# Mutating a minibinder against a PucR family regulator

The target is a PucR family transcriptional regulator from Thermomonosporaceae.

Target sequence: MQPELDQFLADRIDEITAEVTGEIAARVPVYAHLRATEILNVVRDALAVYAGACEASAVLPVFRALGAGEACAGQDVRHLESALRTGARVLVRRTASAAARLYPPTAEYITVMETAFIAEGELVGAAVDGHRRAMRPAVASRLSSLLSGN

Starting binder sequence: SLFEFLAKQIEILKKEDGDAAKALAELLKEAEKEGDPDEKLRIVKVITRVLYYYTGPEDVKAALDYVES

Folding the sequences together gives this model.
């Protein structure tokens, strides 16, 4: 766990979320109307995992639910993945910048950055997996039945 | 060479983030001195991937694909 890194990023959560929002809106046209308030908690969870303050396993269900929700809203998984990869580039860049200020360029810096790279893959993968699972005919039919049948 | 390419990308990064560029430049020196090929590759992968997240151009992507292959 990297408590100094976690706190550094948490202190800047509004700024980082705004940057993620702006980059996604600029690069992924279907998300042009994305608002920072809609993703603040997701960004906070991701950064906590990147900093090692939170286990990725604790956050994977949140990302799976995000992907499933986008599938149910009719969003193409390719647009979702593009948005997630765009956001992740901002988050990893912010983590690298913070780590460069907080740690000597040694084995600790390498470990921190490797943690962030692994976390990116796991969180994006969970959201894509959640989307794909929700698109399966059996799962989609089961979900629709539960929502309409009370 | 790969080291010369990475050194040039780190110099470009200085304009955007001097602290990150300094950290990557020191890591590049560590990779040059590292005698264990696996540890050297580990360091180079981190440098290349961080650069990719900052610049993202096709040249850095090609280097990243090469080192991670």
């Amino acid at each position: 766990m990297q408590p100094e890194l976690d706190q550094f990023l948490a202190d800047r959560i509004d700024e980082i979320t705004a940057e993620v929002t702006g980059e996604i809106a600029a690069r992924v046209p279907v998300y042009a109307h994305l608002r920072a308030t809609e993703i603040l908690n997701v960004v906070r969870d991701a950064l906590a995992v990147y900093a090692g303050a939170c286990e990725a396993s604790a956050v994977l269900p949140v990302f799976r639910a995000l992907g499933a929700g986008e599938a149910c809203a009719g969003q193409d998984v390719r647009h979702l993945e593009s948005a997630l990869r765009t956001g992740a580039r901002v988050l990893v860049r912010r983590t690298a910048s913070a780590a460069a200020r907080l740690y000597p360029p040694t084995a600790e810096y390498i470990t921190v950055m490797e943690t962030a790279f692994i976390a990116e893959g796991e969180l994006v993968g969970a959201a894509v997996d959640g989307h794909r699972r929700a698109m399966r005919p059996a799962v989609a039919s089961r979900l629709s039945s539960l929502l309409s049948g009370n | 060479s790969l080291f010369e390419f990475l050194a040039k990308q780190i110099e470009i990064l200085k304009k955007e983030d001097g602290d990150a560029a300094k950290a990557l430049a020191e890591l590049l020196k560590e990779a040059e001195k590292e005698g264990d090929p696996d540890e050297k590759l580990r360091i180079v992968k981190v440098i290349t991937r961080v650069l990719y997240y900052y610049t993202g151009p096709e040249d850095v992507k090609a280097a990243l694909d090469y080192v991670e292959s």

All structures and changes in binding described here are computed, and none has been confirmed by measurement.

## Arg42 to Lys, Arg49 to Ala

On the binder's third helix, Arg42 touches target Ile110 and forms a salt bridge with target Glu114, while Arg49 rests against target Phe117. Could you tell whether these mutations improve affinity?

Result: No, predicted affinity drops, and the starting design remains the running best. Ala49 still reaches Phe117, but Lys42 loses Ile110 and the salt bridge, perhaps because lysine is shorter than arginine.

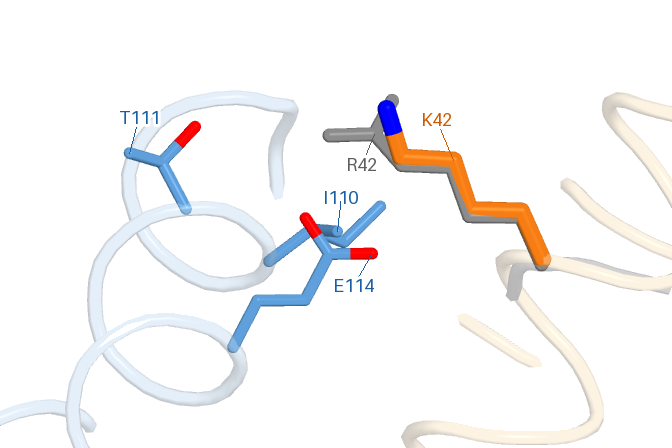
Arg42 to Lys beside target Ile110 and Glu114, with the old side chain gray, the new one orange and target residues blue. Each close-up shows one of several predicted models, with close polar atoms joined by dashes; a bond that most other predictions lack is treated as absent in the text.

## Ala23 to Val, Leu27 to Tyr, Arg42 to Gln

On the second helix, Ala23 meets target Ala100 and Tyr109, and Leu27 meets Pro105, Tyr109 and Ile110. Arg42 pairs with target Glu114. How would you characterise the effect on binding?

Result: Very unfavourable: predicted binding suffers greatly. Val23 adds target Pro105, and Tyr27 hydrogen-bonds to the backbone of target Thr106 and Ala107. Gln42 hydrogen-bonds to Glu114 without a salt bridge. The lost charge or tyrosine's bulk may outweigh the added contacts.

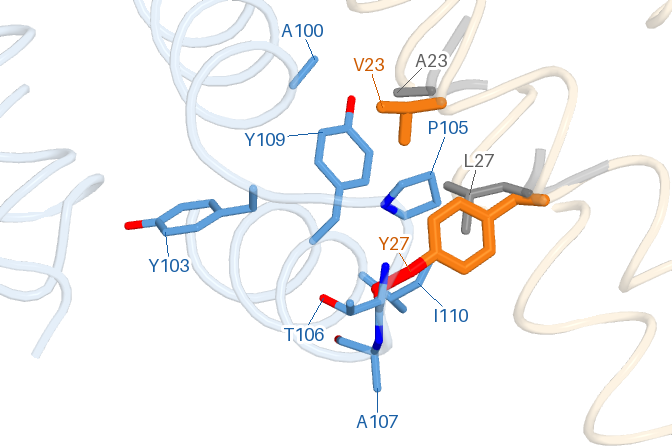
Leu27 to Tyr and Ala23 to Val near target Ala100, Pro105 and Tyr109.

## Val50 to Ile, Tyr54 to Arg

On the third helix, Val50 contacts target Met113 and Phe117. Tyr54 lies against target Arg93 and hydrogen-bonds to its backbone. Does this variant leave binding intact?

Result: No, it severely impairs predicted binding. Ile50 trades Phe117 for target Tyr109. Arg54 loses the hydrogen bond and brings positive charge close to Arg93, making repulsion a likely cause.

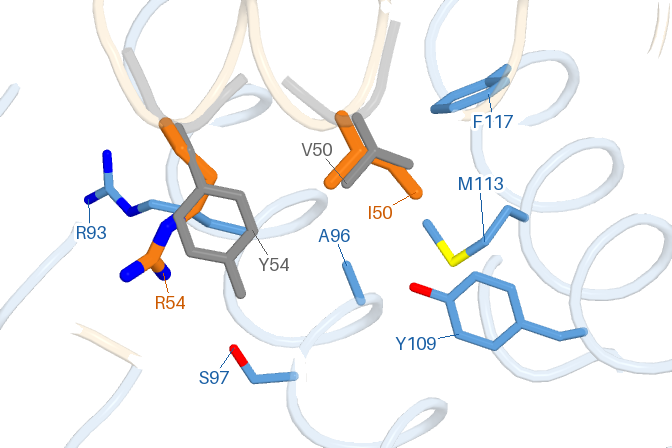
Val50 to Ile and Tyr54 to Arg near target Arg93, Met113 and Phe117.

## Glu11 to Lys, Leu24 to Phe, Arg49 to Lys

Glu11, on the first helix, has no lasting target contact. Leu24 grazes target Tyr109, and Arg49 touches Phe117. Do these mutations improve affinity?

Result: No, predicted affinity drops sharply. Lys11 stays clear of the target and Lys49 keeps Phe117. Phe24 settles against Tyr109, which binder Ala23 loses. Crowding is possible, but the contacts scarcely explain so large a drop.

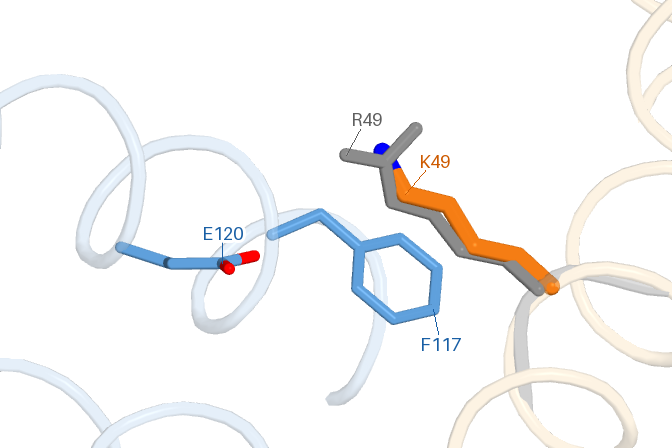
Arg49 to Lys beside target Phe117 and Glu120.

## Leu27 to Ile, Arg49 to Val

Leu27 sits against target Pro105, Tyr109 and Ile110, and Arg49 against Phe117. What is the effect on binding?

Result: Very unfavourable: binding is predicted to suffer badly. Both positions keep their partners, but binder Arg42 loses target Ile110, Val46 trades Met113 for Ile110, and Tyr53 loses its backbone hydrogen bond with Arg93. Both new side chains branch near the backbone, which may disturb how the helices sit.

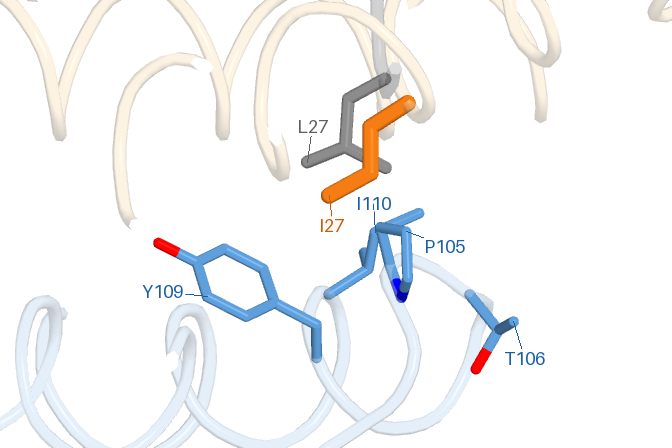
Leu27 to Ile near target Pro105, Tyr109 and Ile110.

## Glu26 to Ala, Arg49 to Pro, Tyr53 to Val

Glu26 touches target Pro105, and Arg49 touches Phe117. Tyr53 spans target Arg89, Val92, Phe117 and Glu120, with hydrogen bonds involving Arg93 and Glu120. Does binding survive intact?

Result: No, predicted binding is greatly impaired, and the binder cannot be placed reliably. Proline probably disrupts the third helix, and valine is unlikely to cover the surface that tyrosine did.

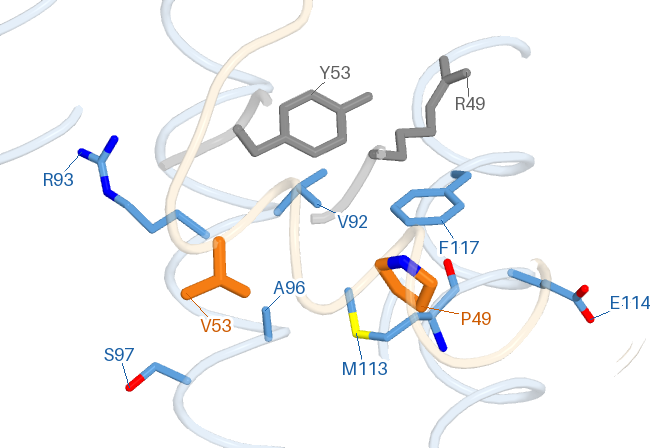
Tyr53 to Val and Arg49 to Pro, laid onto the earlier design's pose near target Val92, Arg93 and Phe117.

## Glu16 to Val, Ala23 to Ile, Leu24 to Ile

Glu16 brushes target Arg93, Ala23 contacts Ala100 and Tyr109, and Leu24 skims Tyr109. Would you expect affinity to improve?

Result: No, predicted affinity is about steady, so the starting design stays. Val16 has no lasting contact, Ile23 keeps alanine's partners, and Ile24 meets Tyr109. The second helix gains target Thr106 but loses Pro105, changes that may cancel.

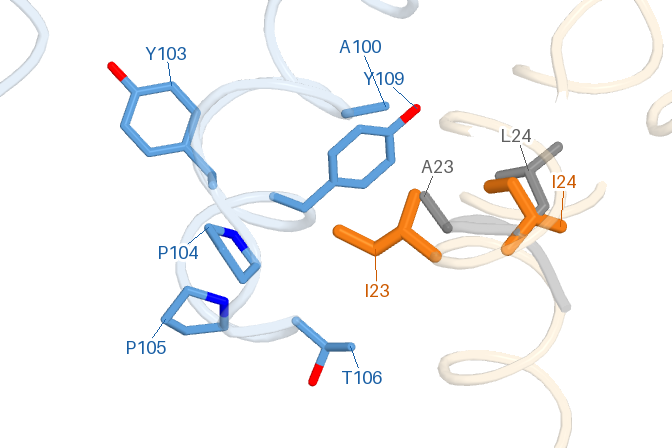
Ala23 to Ile and Leu24 to Ile near target Ala100 and Tyr109.

## Asp19 to Phe, Tyr54 to Lys

Asp19, on the second helix, forms a salt bridge with target Arg101. Tyr54 hydrogen-bonds to the backbone of target Arg93. How does binding respond?

Result: Unfavourably: predicted binding suffers. Phe19 touches target Ala100 and Arg101 but cannot pair charges. Lys54 hydrogen-bonds to target Ser97 instead, and binder Tyr53 loses its own bond to Arg93. Both mutations make the binder more positive near arginines, a plausible penalty.

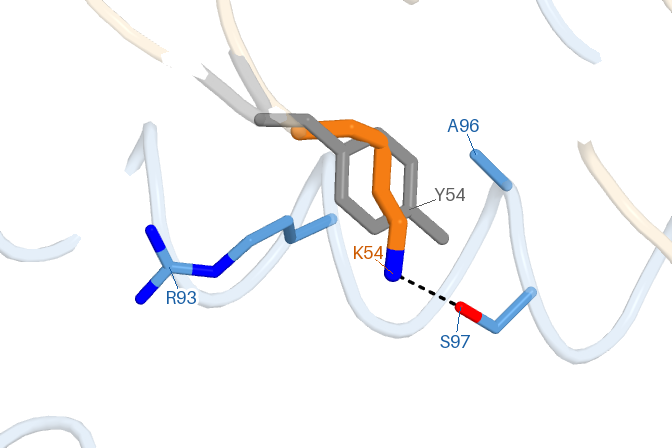
Tyr54 to Lys near target Arg93 and Ser97.

## Ile12 to Glu, Val50 to Ile

Ile12, on the first helix, makes no regular target contact, while Val50 touches target Met113 and Phe117. Does this pair leave binding intact?

Result: Yes, and it improves predicted binding, so both mutations enter the running best. Glu12 stays off the interface. Ile50 keeps valine's partners and adds target Tyr109, while binder Val46 gains Ile110. Fuller hydrophobic packing probably helps, though Glu12 may contribute. This also points to Arg54 as the problem in the earlier Ile50 variant.

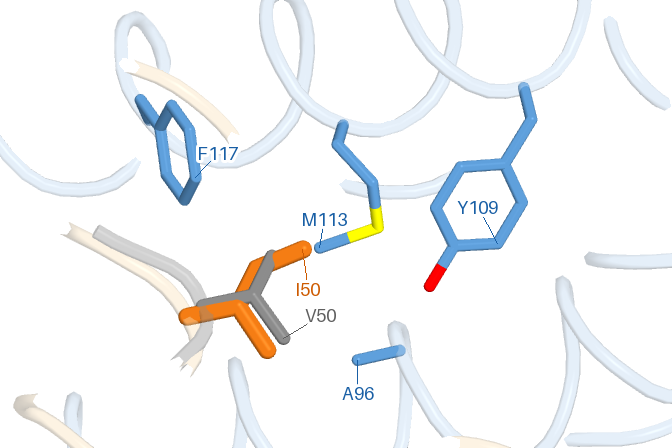
Val50 to Ile near target Tyr109, Met113 and Phe117.

## Ala23 to Met, Glu26 to Asp, Pro57 to Glu

Ala23 meets target Ala100 and Tyr109, and Glu26 meets Pro105. Pro57 lies in a binder loop without lasting target contact. Do these mutations improve affinity?

Result: Yes, predicted affinity improves, and all three join the running best. Met23 extends to target Pro104 and Pro105, Asp26 retains Pro105, and Glu57 stays off the interface. Flexible, nonpolar methionine may suit this proline-containing loop, although its effect is not isolated.

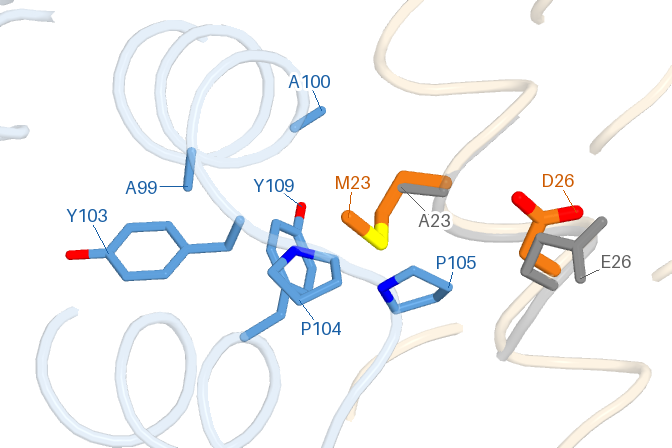
Ala23 to Met and Glu26 to Asp near target Pro104, Pro105 and Tyr109.

## Asp26 to Phe, Ile50 to Leu

Asp26 touches target Pro105, and Ile50 now nestles among Ala96, Tyr109, Met113 and Phe117. How would you describe the effect on binding?

Result: Unfavourable: computed binding suffers. Phe26 keeps Pro105, but Leu50 loses Ala96 and binder Met23 loses target Pro104. Leucine's different branching may fit this hydrophobic patch less well.

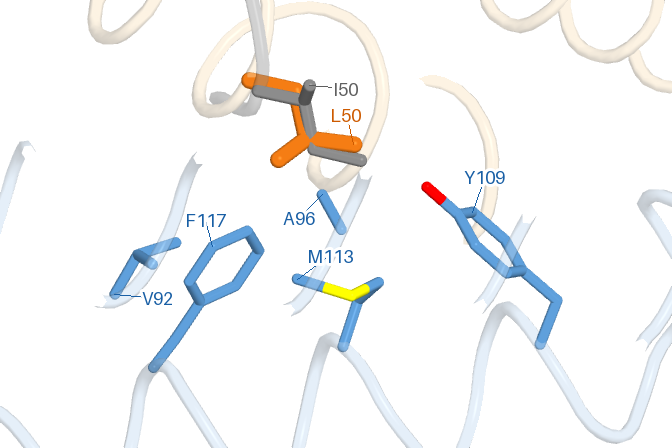
Ile50 to Leu near target Ala96, Tyr109, Met113 and Phe117.

## Leu27 to Ala, Arg42 to Leu

Leu27 contacts target Pro105, Tyr109 and Ile110. Arg42 holds target Ile110 and Glu114 and now hydrogen-bonds to Thr111. Is binding left intact?

Result: Yes, predicted binding is essentially untouched, and the running best stays. Ala27 keeps only Ile110, and Leu42 only touches Glu114. Binder Asp19 exchanges its salt bridge for a hydrogen bond to target Tyr103. The contacts do not explain this tolerance, but neither salt bridge appears indispensable.

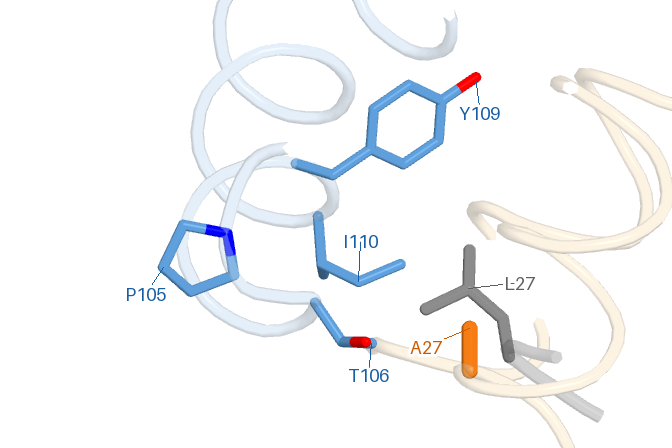
Leu27 to Ala near target Pro105, Tyr109 and Ile110.

## Met23 to Ala, Tyr54 to Asp

Met23 reaches target Ala100, Pro104, Pro105 and Tyr109, while Tyr54 leans on Arg93. Does this variant raise affinity?

Result: No, predicted affinity falls steeply. Ala23 loses the prolines, Asp54 loses steady contact, and binder Tyr53 loses its bond to Arg93. Aspartate's charge complements arginine, but it is probably too short to replace the ring.

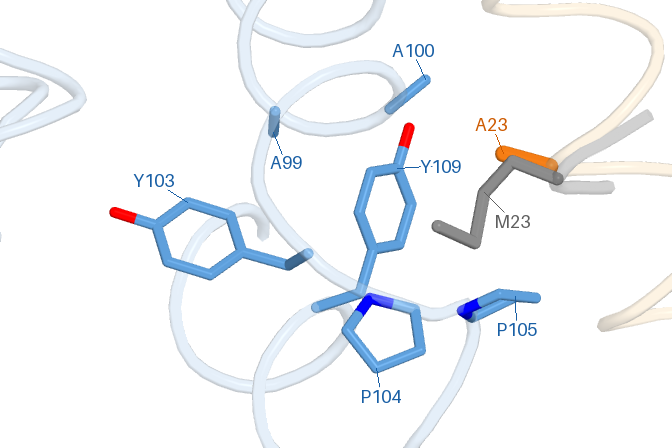
Met23 to Ala near target Ala100, Pro104, Pro105 and Tyr109.

## Asp19 to Ser, Ala20 to Val, Arg42 to Tyr

Asp19 pairs with target Arg101, Ala20 grazes Ala100, and Arg42 pairs with Glu114. What happens to binding?

Result: The effect is unfavourable: predicted binding suffers. Val20 gains target Ala96 and Ser97, and Tyr42 keeps Ile110 and Glu114, but both salt bridges vanish. Binder Val46 and Ile50 also lose hydrophobic contacts, which may matter more, since losing those bridges was tolerated before.

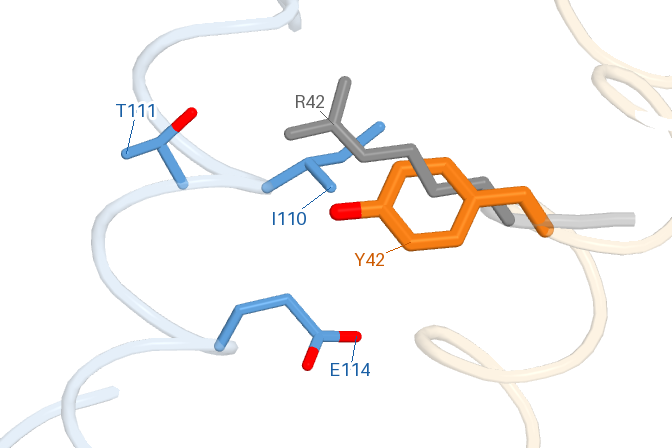
Arg42 to Tyr near target Ile110, Thr111 and Glu114.

## Asp17 to Gln, Tyr54 to Gln

Asp17, in a binder loop, hydrogen-bonds to target Ser97, and Tyr54 to the backbone of Arg93. Does binding stay intact?

Result: No, modelled binding is impaired. Gln17 loses steady contact, while Gln54 touches Arg93 without the hydrogen bond. Losing the loop's anchor or the aromatic ring could be responsible.

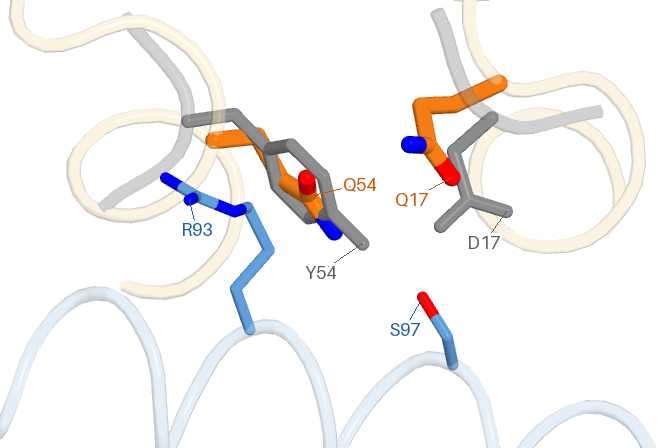
Tyr54 to Gln and Asp17 to Gln near target Arg93 and Ser97.

## Arg42 to Lys, Ile50 to Leu

Arg42 engages target Ile110, Thr111 and Glu114, and Ile50 contacts Ala96, Tyr109, Met113 and Phe117. Could you say whether affinity improves?

Result: No, predicted affinity drops. Lys42 merely touches Glu114, and Leu50 loses Tyr109 and Met113. Binder Asp17 and Asp19 also let go of target Ser97 and Arg101. Similar chemistry apparently does not guarantee a similar fit.

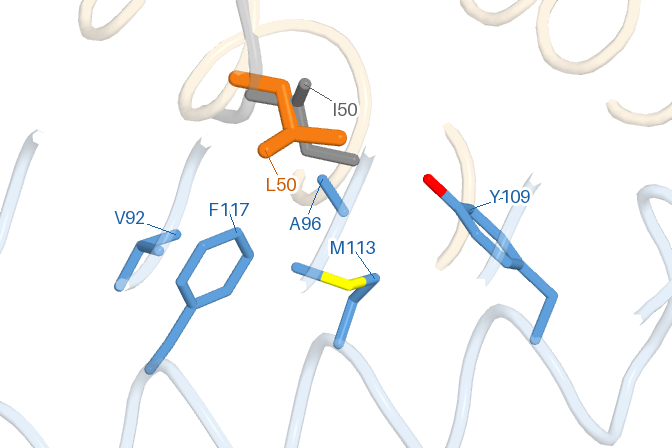
Ile50 to Leu beside target Ala96, Tyr109, Met113 and Phe117.

## Arg42 to Asn, Val46 to Asn

Arg42 pairs with target Glu114. One helical turn along, Val46 sits among target Ile110, Met113, Glu114 and Phe117. How would you characterise the effect?

Result: Very unfavourable: predicted binding suffers heavily. Both asparagines hydrogen-bond to Glu114, but position 46 loses Met113 and Phe117, and binder Ile43 and Ile50 shed contacts too. A polar amide probably suits this greasy surface poorly.

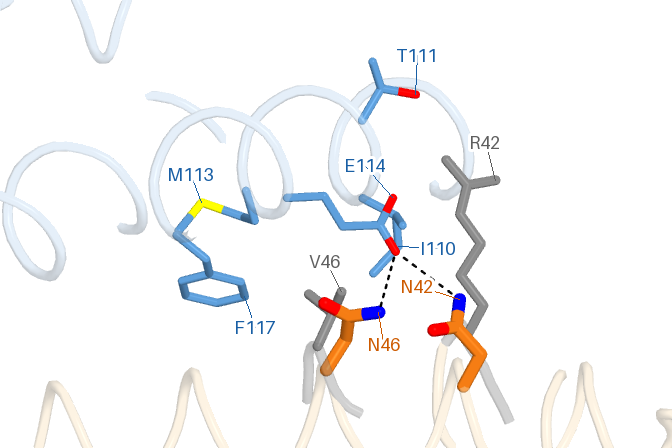
Val46 to Asn and Arg42 to Asn near target Ile110, Met113 and Glu114.

## Arg49 to Glu, Tyr54 to Phe

Arg49 rests on target Phe117, and Tyr54 offers its ring and a hydrogen bond to target Arg93. Does this pair preserve binding?

Result: Yes, predicted binding is essentially unchanged, and the running best is kept. Glu49 retains Phe117 despite the reversed charge. Phe54 stays against Arg93, though neither it nor binder Tyr53 hydrogen-bonds there now. The ring seems to matter more than the hydroxyl.

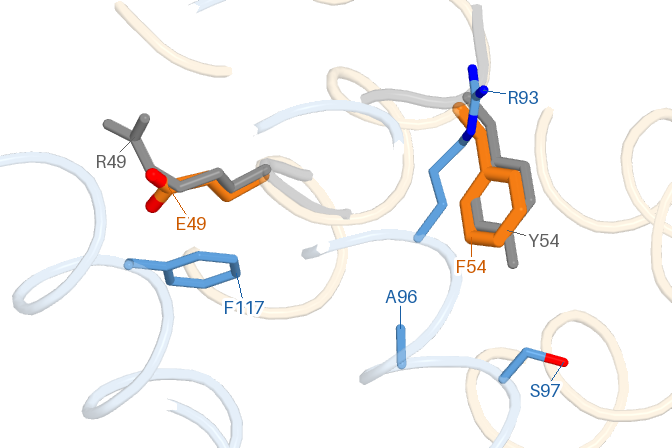
Tyr54 to Phe and Arg49 to Glu near target Arg93 and Phe117.

## Asp17 to Ser, Glu30 to Lys, Ile50 to Lys

Asp17 hydrogen-bonds to target Ser97, Glu30 brushes Pro105, and Ile50 lies against the hydrophobic patch around Met113. Do these mutations improve affinity?

Result: No, predicted affinity plunges, and no reliable bound arrangement emerges. Burying lysine's charge at position 50 is a likely cause, though the other mutations may add to it.

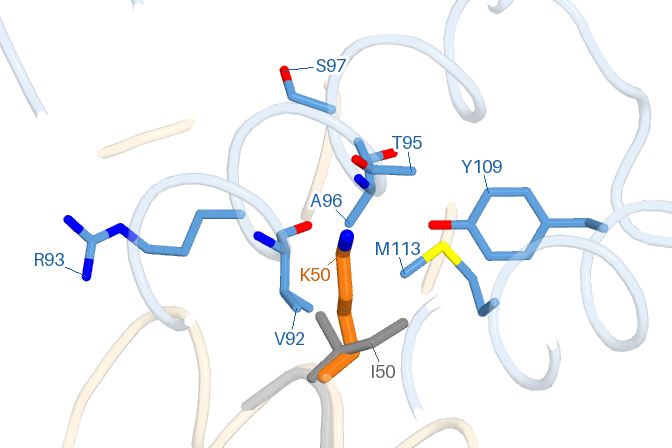
Ile50 to Lys, laid onto the earlier design's pose near target Ala96, Tyr109 and Met113.

## The overall best design

The best design carries Ile12 to Glu, Ala23 to Met, Glu26 to Asp, Val50 to Ile and Pro57 to Glu. It is predicted to bind far better than the start, with a confidently modelled interface.

Final binder sequence: SLFEFLAKQIEELKKEDGDAAKMLADLLKEAEKEGDPDEKLRIVKVITRILYYYTGEEDVKAALDYVES

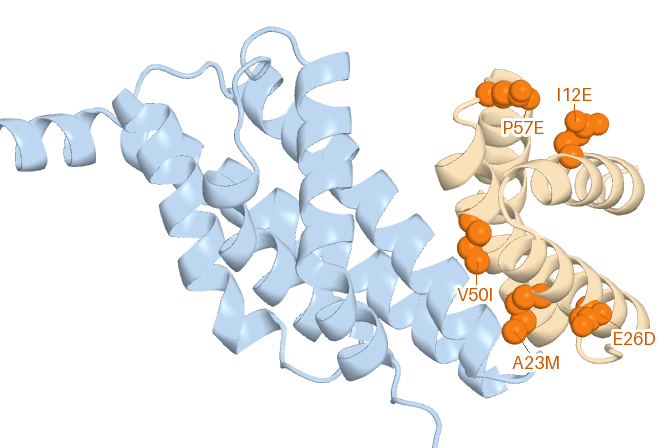
The final complex, with the target pale blue, the binder pale orange and side chains that differ from the start as orange spheres.

## What this target wants from a binder

The predictions favour nonpolar side chains over target Tyr109, Ile110, Met113 and Phe117, supplied by binder Ile43, Val46 and Ile50, with Met23 reaching the neighbouring prolines. They also favour aromatic rings near target Arg93: Tyr53, and tyrosine or phenylalanine at 54.

Around this core, the best design keeps binder Asp17, Asp19 and Arg42 opposite target Ser97, Arg101 and Glu114, although the salt bridges can sometimes be spared. Binder position 27 tolerates alanine in one combination, and 49 tolerates glutamate in another.

The predictions argue against polar or charged side chains at binder positions 46 and 50, leucine at 50, lysine at 42, nonaromatic residues at 54 and proline within the third helix. Because every variant combines mutations, each of these preferences is an inference.